# Fitting a minibinder to a leucine-rich repeat protein

A protein surface rich in small side chains gives a binder little to grip. This site, on a leucine-rich repeat sequence from *Rubripirellula lacrimiformis*, is a mostly helical face where glycine, alanine and serine lie among larger hydrophobic groups and scattered charges. A partner has to cover the greasy parts without burying a charge that it cannot pair.

Target sequence: MNKSQRLRYLASAIEGSGAKANDAYGIDAHESQLADRHVVALAGWADLQFLIANFSRITNFSLPLICEFGRLTDLAIGGTRITDSAIRSAKFPDSITHLSLSDIPLTESSVENIR

Starting minibinder, 63 residues: SMTIEEAAREILEEILEDEPDPEIREWVTEAAMIFAAFSEESPEELREFIEKLLPKLEEIKAQ

Folding the sequences together gives this model.
């Protein structure tokens, strides 16, 4: 599939969210309307490296899907509806080098899980 | 011969045959098309992706 077709599928996947896609690296959706259904569609993009979704509309539903991105390096999910309980049980991929959880009140168990 | 997009739709029709939830059907379809667009994988790998994703979504929605 060529670059033009890939960009068309990405645009469709995030349509109406206000998110911006870079088909080489990932998704800038900070302070956007990105929601769980958009994350499901993006699961098909196995090589996703950047998901900057702080202050978006994603919930705990998305976190198990996000954790399946084996090449994900940068993840921001602070200021969303993702809670401590989801963080506590998440299996974050080893590829992550930058994880932002600002504005999520975390228990000690969650802090130990992401360490 | 068949395009990866045509193969994806045939695989989806087969796998989703018994899936009654319209949201799950729509979501899995969209993810499969993204997978086909971004991977240079075979129809076999596309099937594996869909087969892994579907039960995961069902499990998440059941919680």
């Amino acid at each position: 599939m060529n670059k033009s077709q890939r960009l068309r599928y990405l645009a469709s996947a995030i349509e109406g969210s206000g998110a911006k896609a870079n088909d080489a690296y990932g998704i800038d959706a900070h302070e956007s309307q990105l929601a769980d259904r958009h994350v499901v569609a993006l699961a098909g993009w196995a090589d996703l490296q950047f998901l900057i979704a702080n202050f978006s509309r994603i919930t705990n539903f998305s976190l198990p899907l996000i954790c399946e991105f084996g090449r994900l390096t940068d993840l921001a999910i602070g200021g969303t509806r993702i809670t401590d309980s989801a963080i506590r049980s998440a299996k974050f991929p080893d590829s992550i080098t930058h994880l932002s959880l600002s504005d999520i009140p975390l228990t000690e168990s969650s802090v130990e899980n992401i360490r | 011969s068949m395009t990866i997009e045509e193969a994806a739709r045939e695989i989806l029709e087969e796998i989703l045959e018994d899936e009654p939830d319209p949201e799950i059907r729509e979501w899995v379809t969209e993810a499969a098309m993204i997978f086909a667009a971004f991977s240079e994988e075979s129809p076999e790998e596309l099937r594996e992706f869909i087969e892994k994703l579907l039960p995961k979504l069902e499990e998440i929605k059941a919680q």

All structures and binding outcomes here came from prediction, and none was measured. Each step made one or two substitutions in the parent sequence, meaning the best design up to that point.

At the start, the binder's second helix laid W27 against target R37, V40 and F61, with I34 and F38 farther along the face. Its third helix met target F61, P64, L65 and E68.

## The loop and the second helix

Step 1 made E40->D, and the binder was predicted to bind about as strongly as before. Neither acid made lasting contact with the target from this binder loop, so shortening the side chain had no interaction to disturb. E40 stayed.

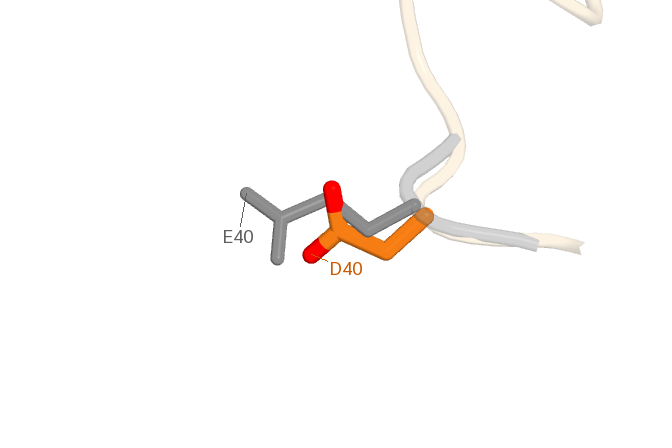
E40->D, in the close-up colours of gray for the old side chain, orange for the new and blue for target residues, though none is near enough to draw here. Throughout, dashed lines are the polar contacts of just the one model drawn; the text follows the consensus of the predictions, so the two can differ.

With S39->G in step 2, the modelled hold on the target was essentially unchanged. Glycine makes a loop more flexible, but neither residue engaged the target consistently. S39 was kept.

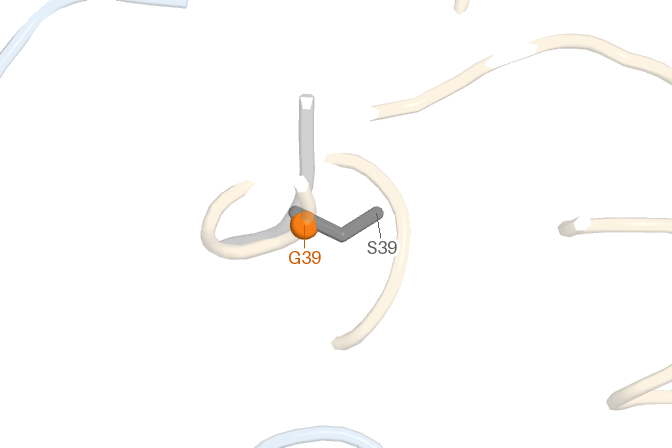
S39->G, with no target residue close enough to draw.

In step 3, the predicted effect of W27->R/F38->Y was severely detrimental. The variant could not be placed reliably on the target. Binder W27 had covered target R37, V40 and F61, while F38 had touched target R6, L10, D23 and W45. An arginine beside hydrophobic groups and another arginine is a plausible problem, but this pair alone could not separate the two substitutions. Neither was carried forward.

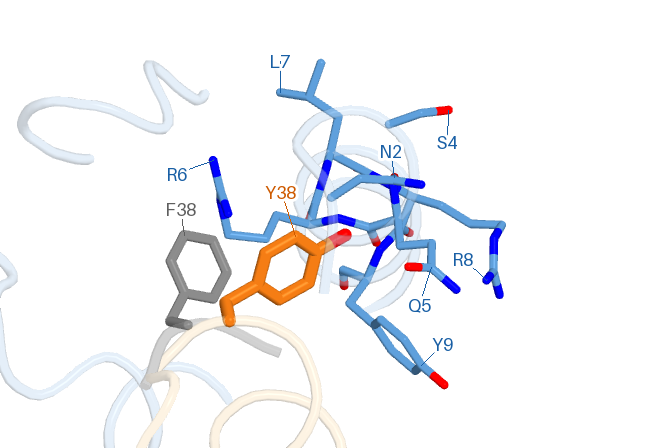
F38->Y, with the variant laid onto the parent's pose near target Q5, R6, R8 and Y9.

F35->K, in step 4, was predicted to improve binding, and it entered the parent sequence. The phenylalanine had rested against target G44. The lysine lay along target Y9 and hydrogen-bonded to the G44 backbone, a sensible use of a side chain with a greasy stem and a polar tip.

The binder also moved. Its W27 added target D36, its A31 traded target A41 for V40, and its I34 left target G44 and gained S12. The benefit may have come from this new seating as much as from the hydrogen bond.

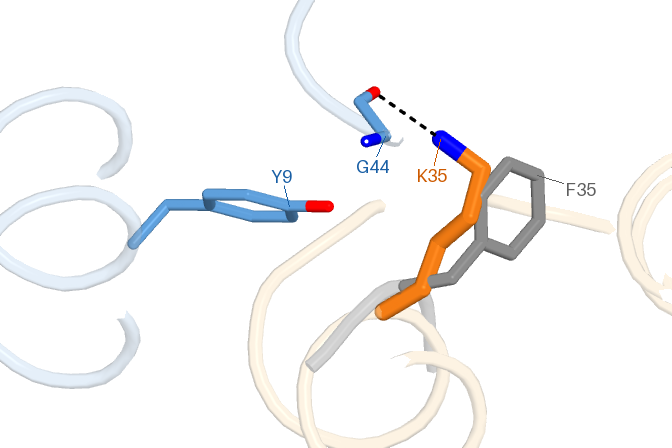
F35->K beside target Y9 and G44, with the old binder laid onto the new pose.

Step 5 tried F38->Y alone, which was computed to favor complex formation and was adopted. In the new seating, both rings touched target R8, Y9 and S12. A hydroxyl may suit these polar neighbors, though the unchanged contacts did not explain the gain. The result cast suspicion on W27->R in step 3, with the caveat that the parent then sat differently.

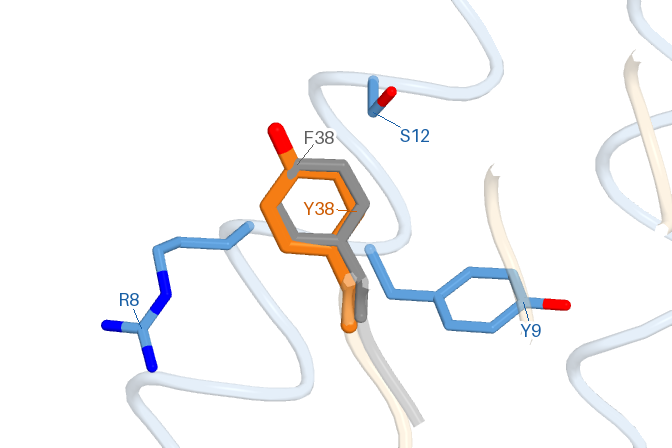
F38->Y among target R8, Y9 and S12.

Swapping in W27->F at step 6 left a much weaker predicted binder, so W27 stayed. The smaller ring still reached target D36, V40 and F61 but lost R37. The binder slid, pulling its I34 away from target Y9 and S12 and breaking the hydrogen bond from its K35 to target G44. Tryptophan's broad ring seemed to help position the whole helix.

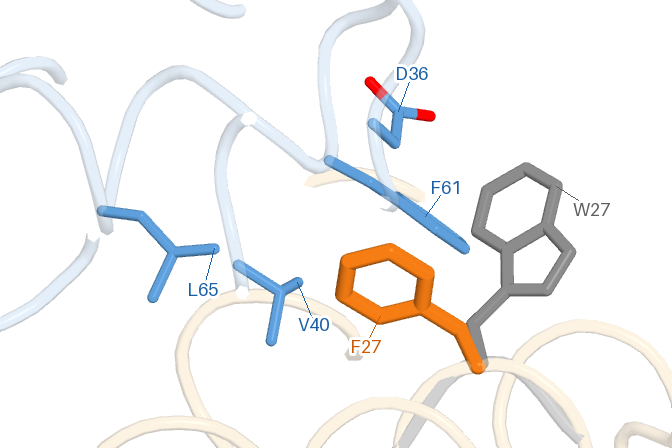
W27->F near target D36, V40, F61 and L65, with the old binder laid onto the new pose.

## The periphery and the middle of the face

After A7->E/E41->V in step 7, the binder was expected to bind more strongly, and both substitutions joined the parent sequence. Neither binder position, one in the first helix and one in the loop, held a contact with the target before or after. The interface therefore offered no explanation, and neither substitution could be credited alone.

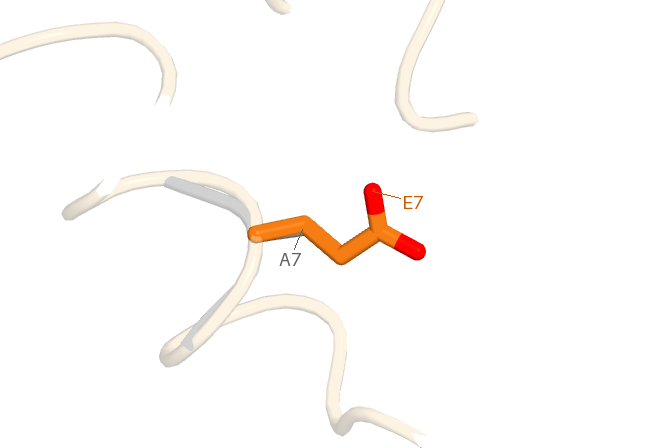
A7->E, with no target residue within drawing range.

With A31->S/I34->F in step 8, the computed hold loosened sharply. The serine kept alanine's contact with target V40 and added a hydrogen bond to its backbone. The phenylalanine kept isoleucine's contacts with target Y9 and S12 and reached A13 and A41 too, while binder Y38 gained a hydrogen bond to target S12.

Yet binder K35 came away from target Y9, and binder E40 lost a hydrogen bond that it had by then formed with target Q5. Added bulk or polarity may have spoiled a close fit, and the new contacts did not compensate. The pair was dropped.

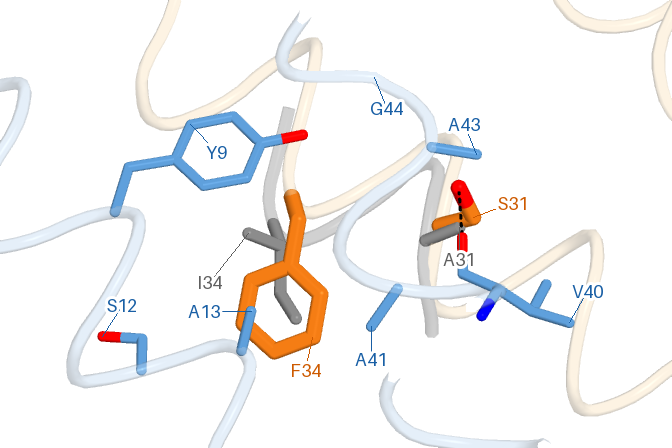
A31->S/I34->F facing target Y9, S12, A13, V40, A41 and G44.

The predicted effect of E17->K/K56->R in step 9 was neutral, and the parent stood. Binder position 17, in the first helix, stayed clear of the target with either charge. In the third helix, arginine preserved lysine's salt bridge to target E68, although it no longer leaned against target P64.

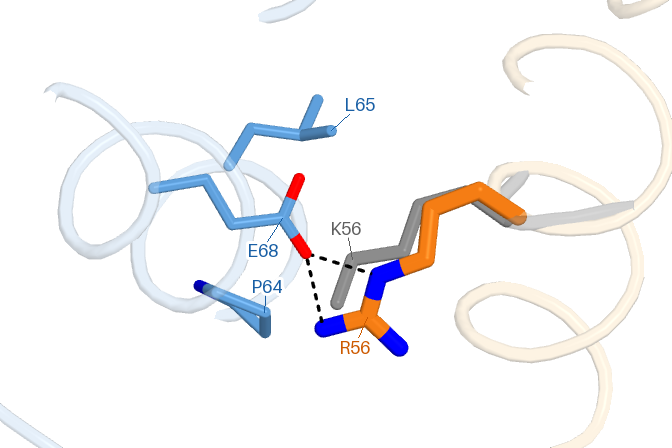
K56->R beside target P64, L65 and E68.

E30->D, in step 10, was predicted to impair binding and was not kept. The glutamate, in the binder's second helix, had made no persistent target contact. The aspartate hydrogen-bonded to target S12 and touched A13, but with the binder in a different orientation. Aspartate is less comfortable in helices, which may have contributed; the new contacts themselves did not explain the loss.

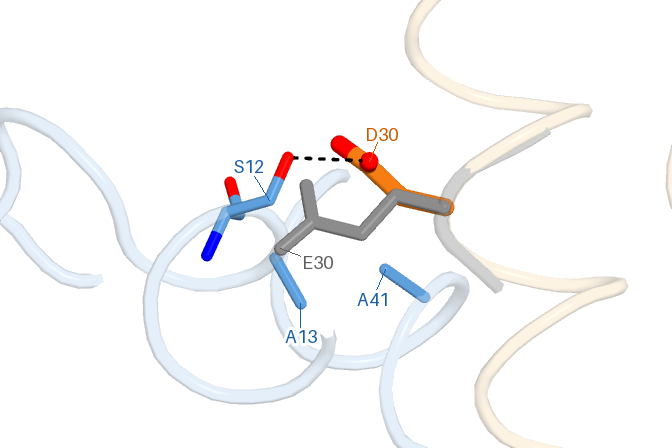
E30->D near target S12, A13 and A41, with the old binder laid onto the new pose.

Step 11 introduced Y38->S/E40->R, which was expected to disfavor complex formation and was set aside. The serine touched target Y9 and hydrogen-bonded to S12, but could not reach R8 as tyrosine had. The arginine only grazed target Q5, where glutamate had made a hydrogen bond. Either the missing ring or the missing bond could have been responsible.

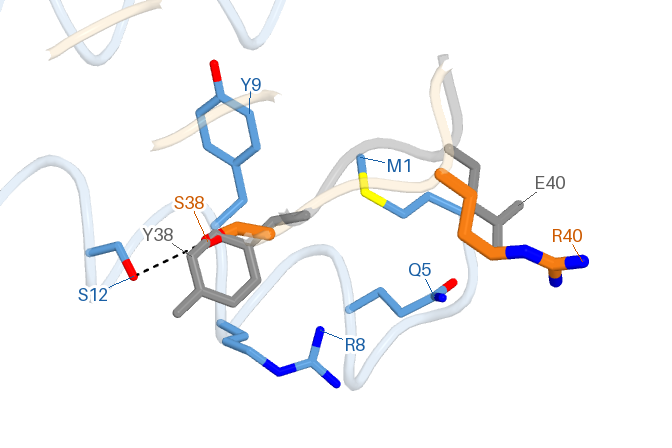
Y38->S/E40->R near target M1, Q5, R8, Y9 and S12.

Swapping in I4->M at step 12 gave about an equally good binder in the prediction. Both hydrophobic side chains sat in the binder's first helix without engaging the target, and I4 remained.

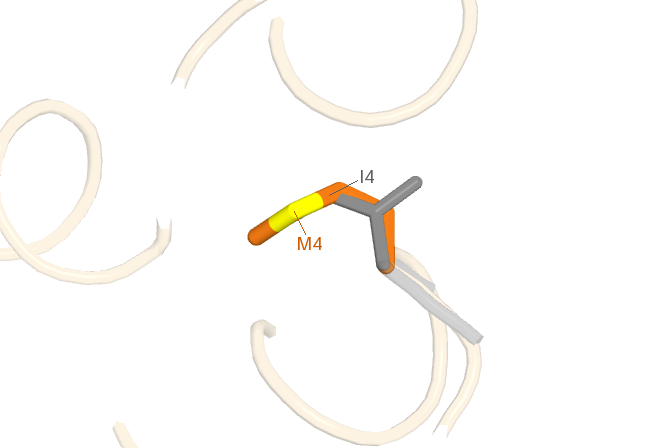
I4->M, with no target residue near enough to show.

## The third helix and its neighbors

Given K35->E/L57->A in step 13, the binder was predicted to bind far less strongly, and no dependable arrangement of the complex emerged. Glutamate cannot normally donate a hydrogen bond as binder K35 did to the target G44 backbone. Alanine has too little reach to replace binder L57 against target V40, F61 and L65. Either change might have been enough, and both were discarded.

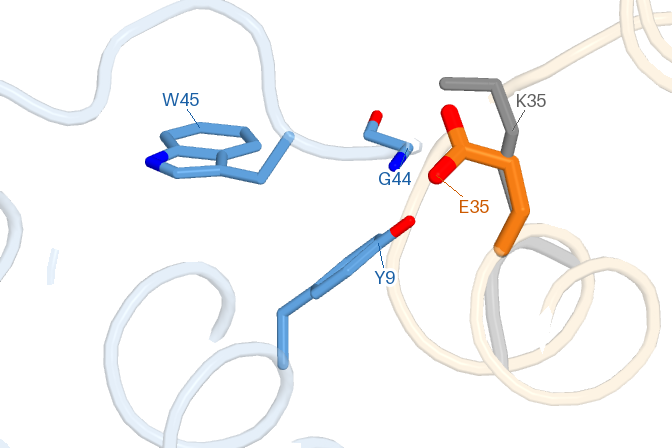
K35->E near target Y9, G44 and W45, with the variant laid onto the parent's pose.

With F49->L/L57->F in step 14, the expected hold loosened greatly, again leaving the binder's placement uncertain. Binder F49 had covered target G44, where the absence of a side chain lets a flat ring approach closely. Binder L57 had fitted against target V40, F61 and L65. Both replacements were hydrophobic, suggesting that shape mattered at one or both positions. The parent was retained.

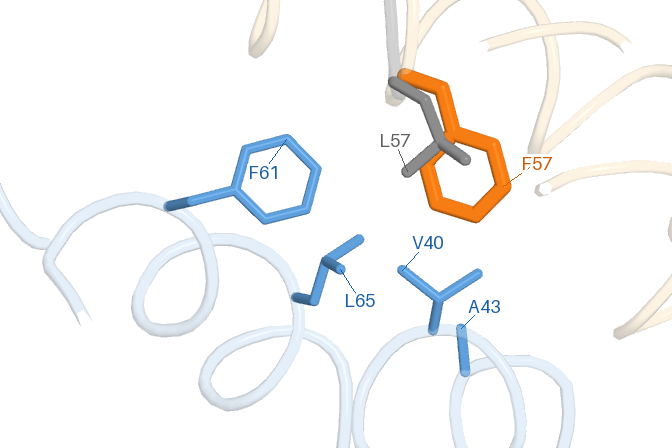
L57->F among target V40, A43, F61 and L65.

In step 15, the modelled effect of K56->R alone was neutral. As in step 9, the salt bridge to target E68 survived while the contact with target P64 disappeared, suggesting that the charge mattered more. K56 stayed.

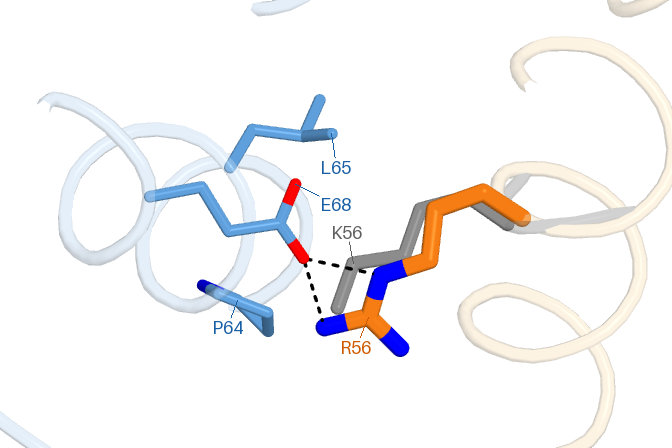
K56->R on its own, next to target P64, L65 and E68.

M2->K, in step 16, made no real difference to predicted binding and was not adopted. Near the binder's N terminus, neither the hydrophobic residue nor the charged one had a regular partner on the target.

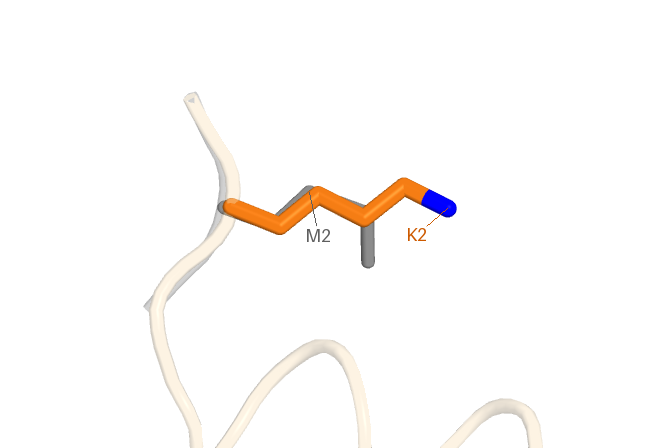
M2->K, with no target residue close enough to appear.

A31->R, in step 17, was computed to disfavor complex formation to a large degree, and the model settled on no convincing complex. The binder's alanine had sat directly against target V40. A long, charged side chain presumably could not fit there or stay solvated, so A31 was kept.

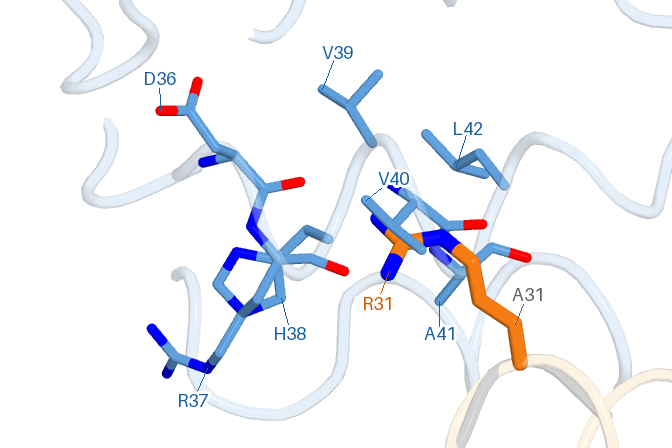
A31->R near target D36, R37, V40 and A41, with the variant laid onto the parent's pose.

Swapping in K56->F at step 18 left a weaker predicted binder, and K56 was retained. The ring touched target F61, but the salt bridge to target E68 was gone. The binder repositioned, bringing its E5 and R9 into hydrogen bonds with target Y9 while its W27 lost target D36, V40 and F61. Since arginine had been tolerated, a positive charge here appeared to help keep the binder in register.

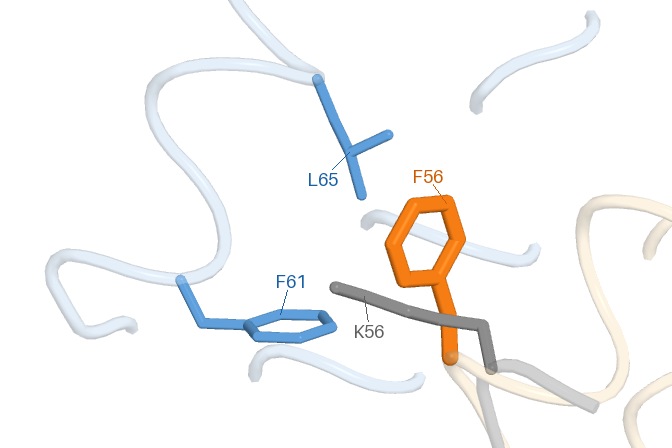
K56->F near target F61 and L65, with the old binder laid onto the new pose.

## The whole interface

The best design was the one from step 7, carrying A7->E/F35->K/F38->Y/E41->V. It was predicted to bind far better than the starting sequence, with a confidently modelled interface.

Final sequence: SMTIEEEAREILEEILEDEPDPEIREWVTEAAMIKAAYSEVSPEELREFIEKLLPKLEEIKAQ

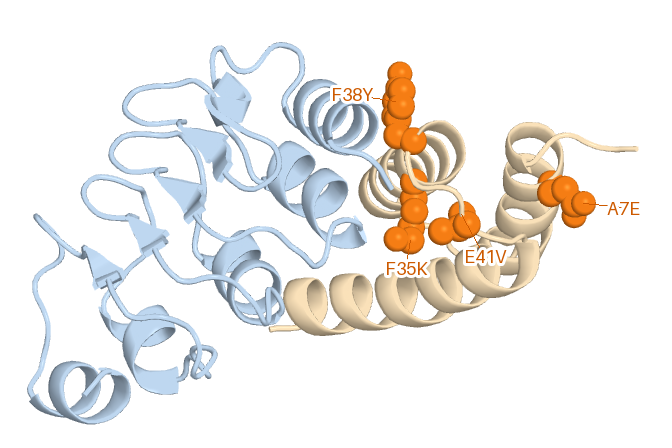
The final complex, with the target pale blue, the binder pale orange and the side chains that differ from the start shown as orange spheres.

The predictions favor a binder that covers target V40, F61 and L65 with well-fitted hydrophobic groups. That means tryptophan at binder position 27 and a small residue at 31, supported by L57 and I60. Binder I34, F49 and L57 are worth preserving, although they were only changed in pairs and I60 was never varied.

Toward the edges, the predictions favor side chains that combine packing with polarity: binder K35 between target Y9 and the G44 backbone, binder Y38 against target R8, Y9 and S12, and lysine or arginine at binder position 56 opposite target E68. Binder E40 adds a hydrogen bond to target Q5, though its separate value is uncertain.

They argue against shrinking the ring at binder position 27, putting a large charged residue at 31, shortening the acid at 30 or removing the charge at 56. New contacts are best judged by what they displace, since several variants gained hydrogen bonds and were still predicted to bind more weakly.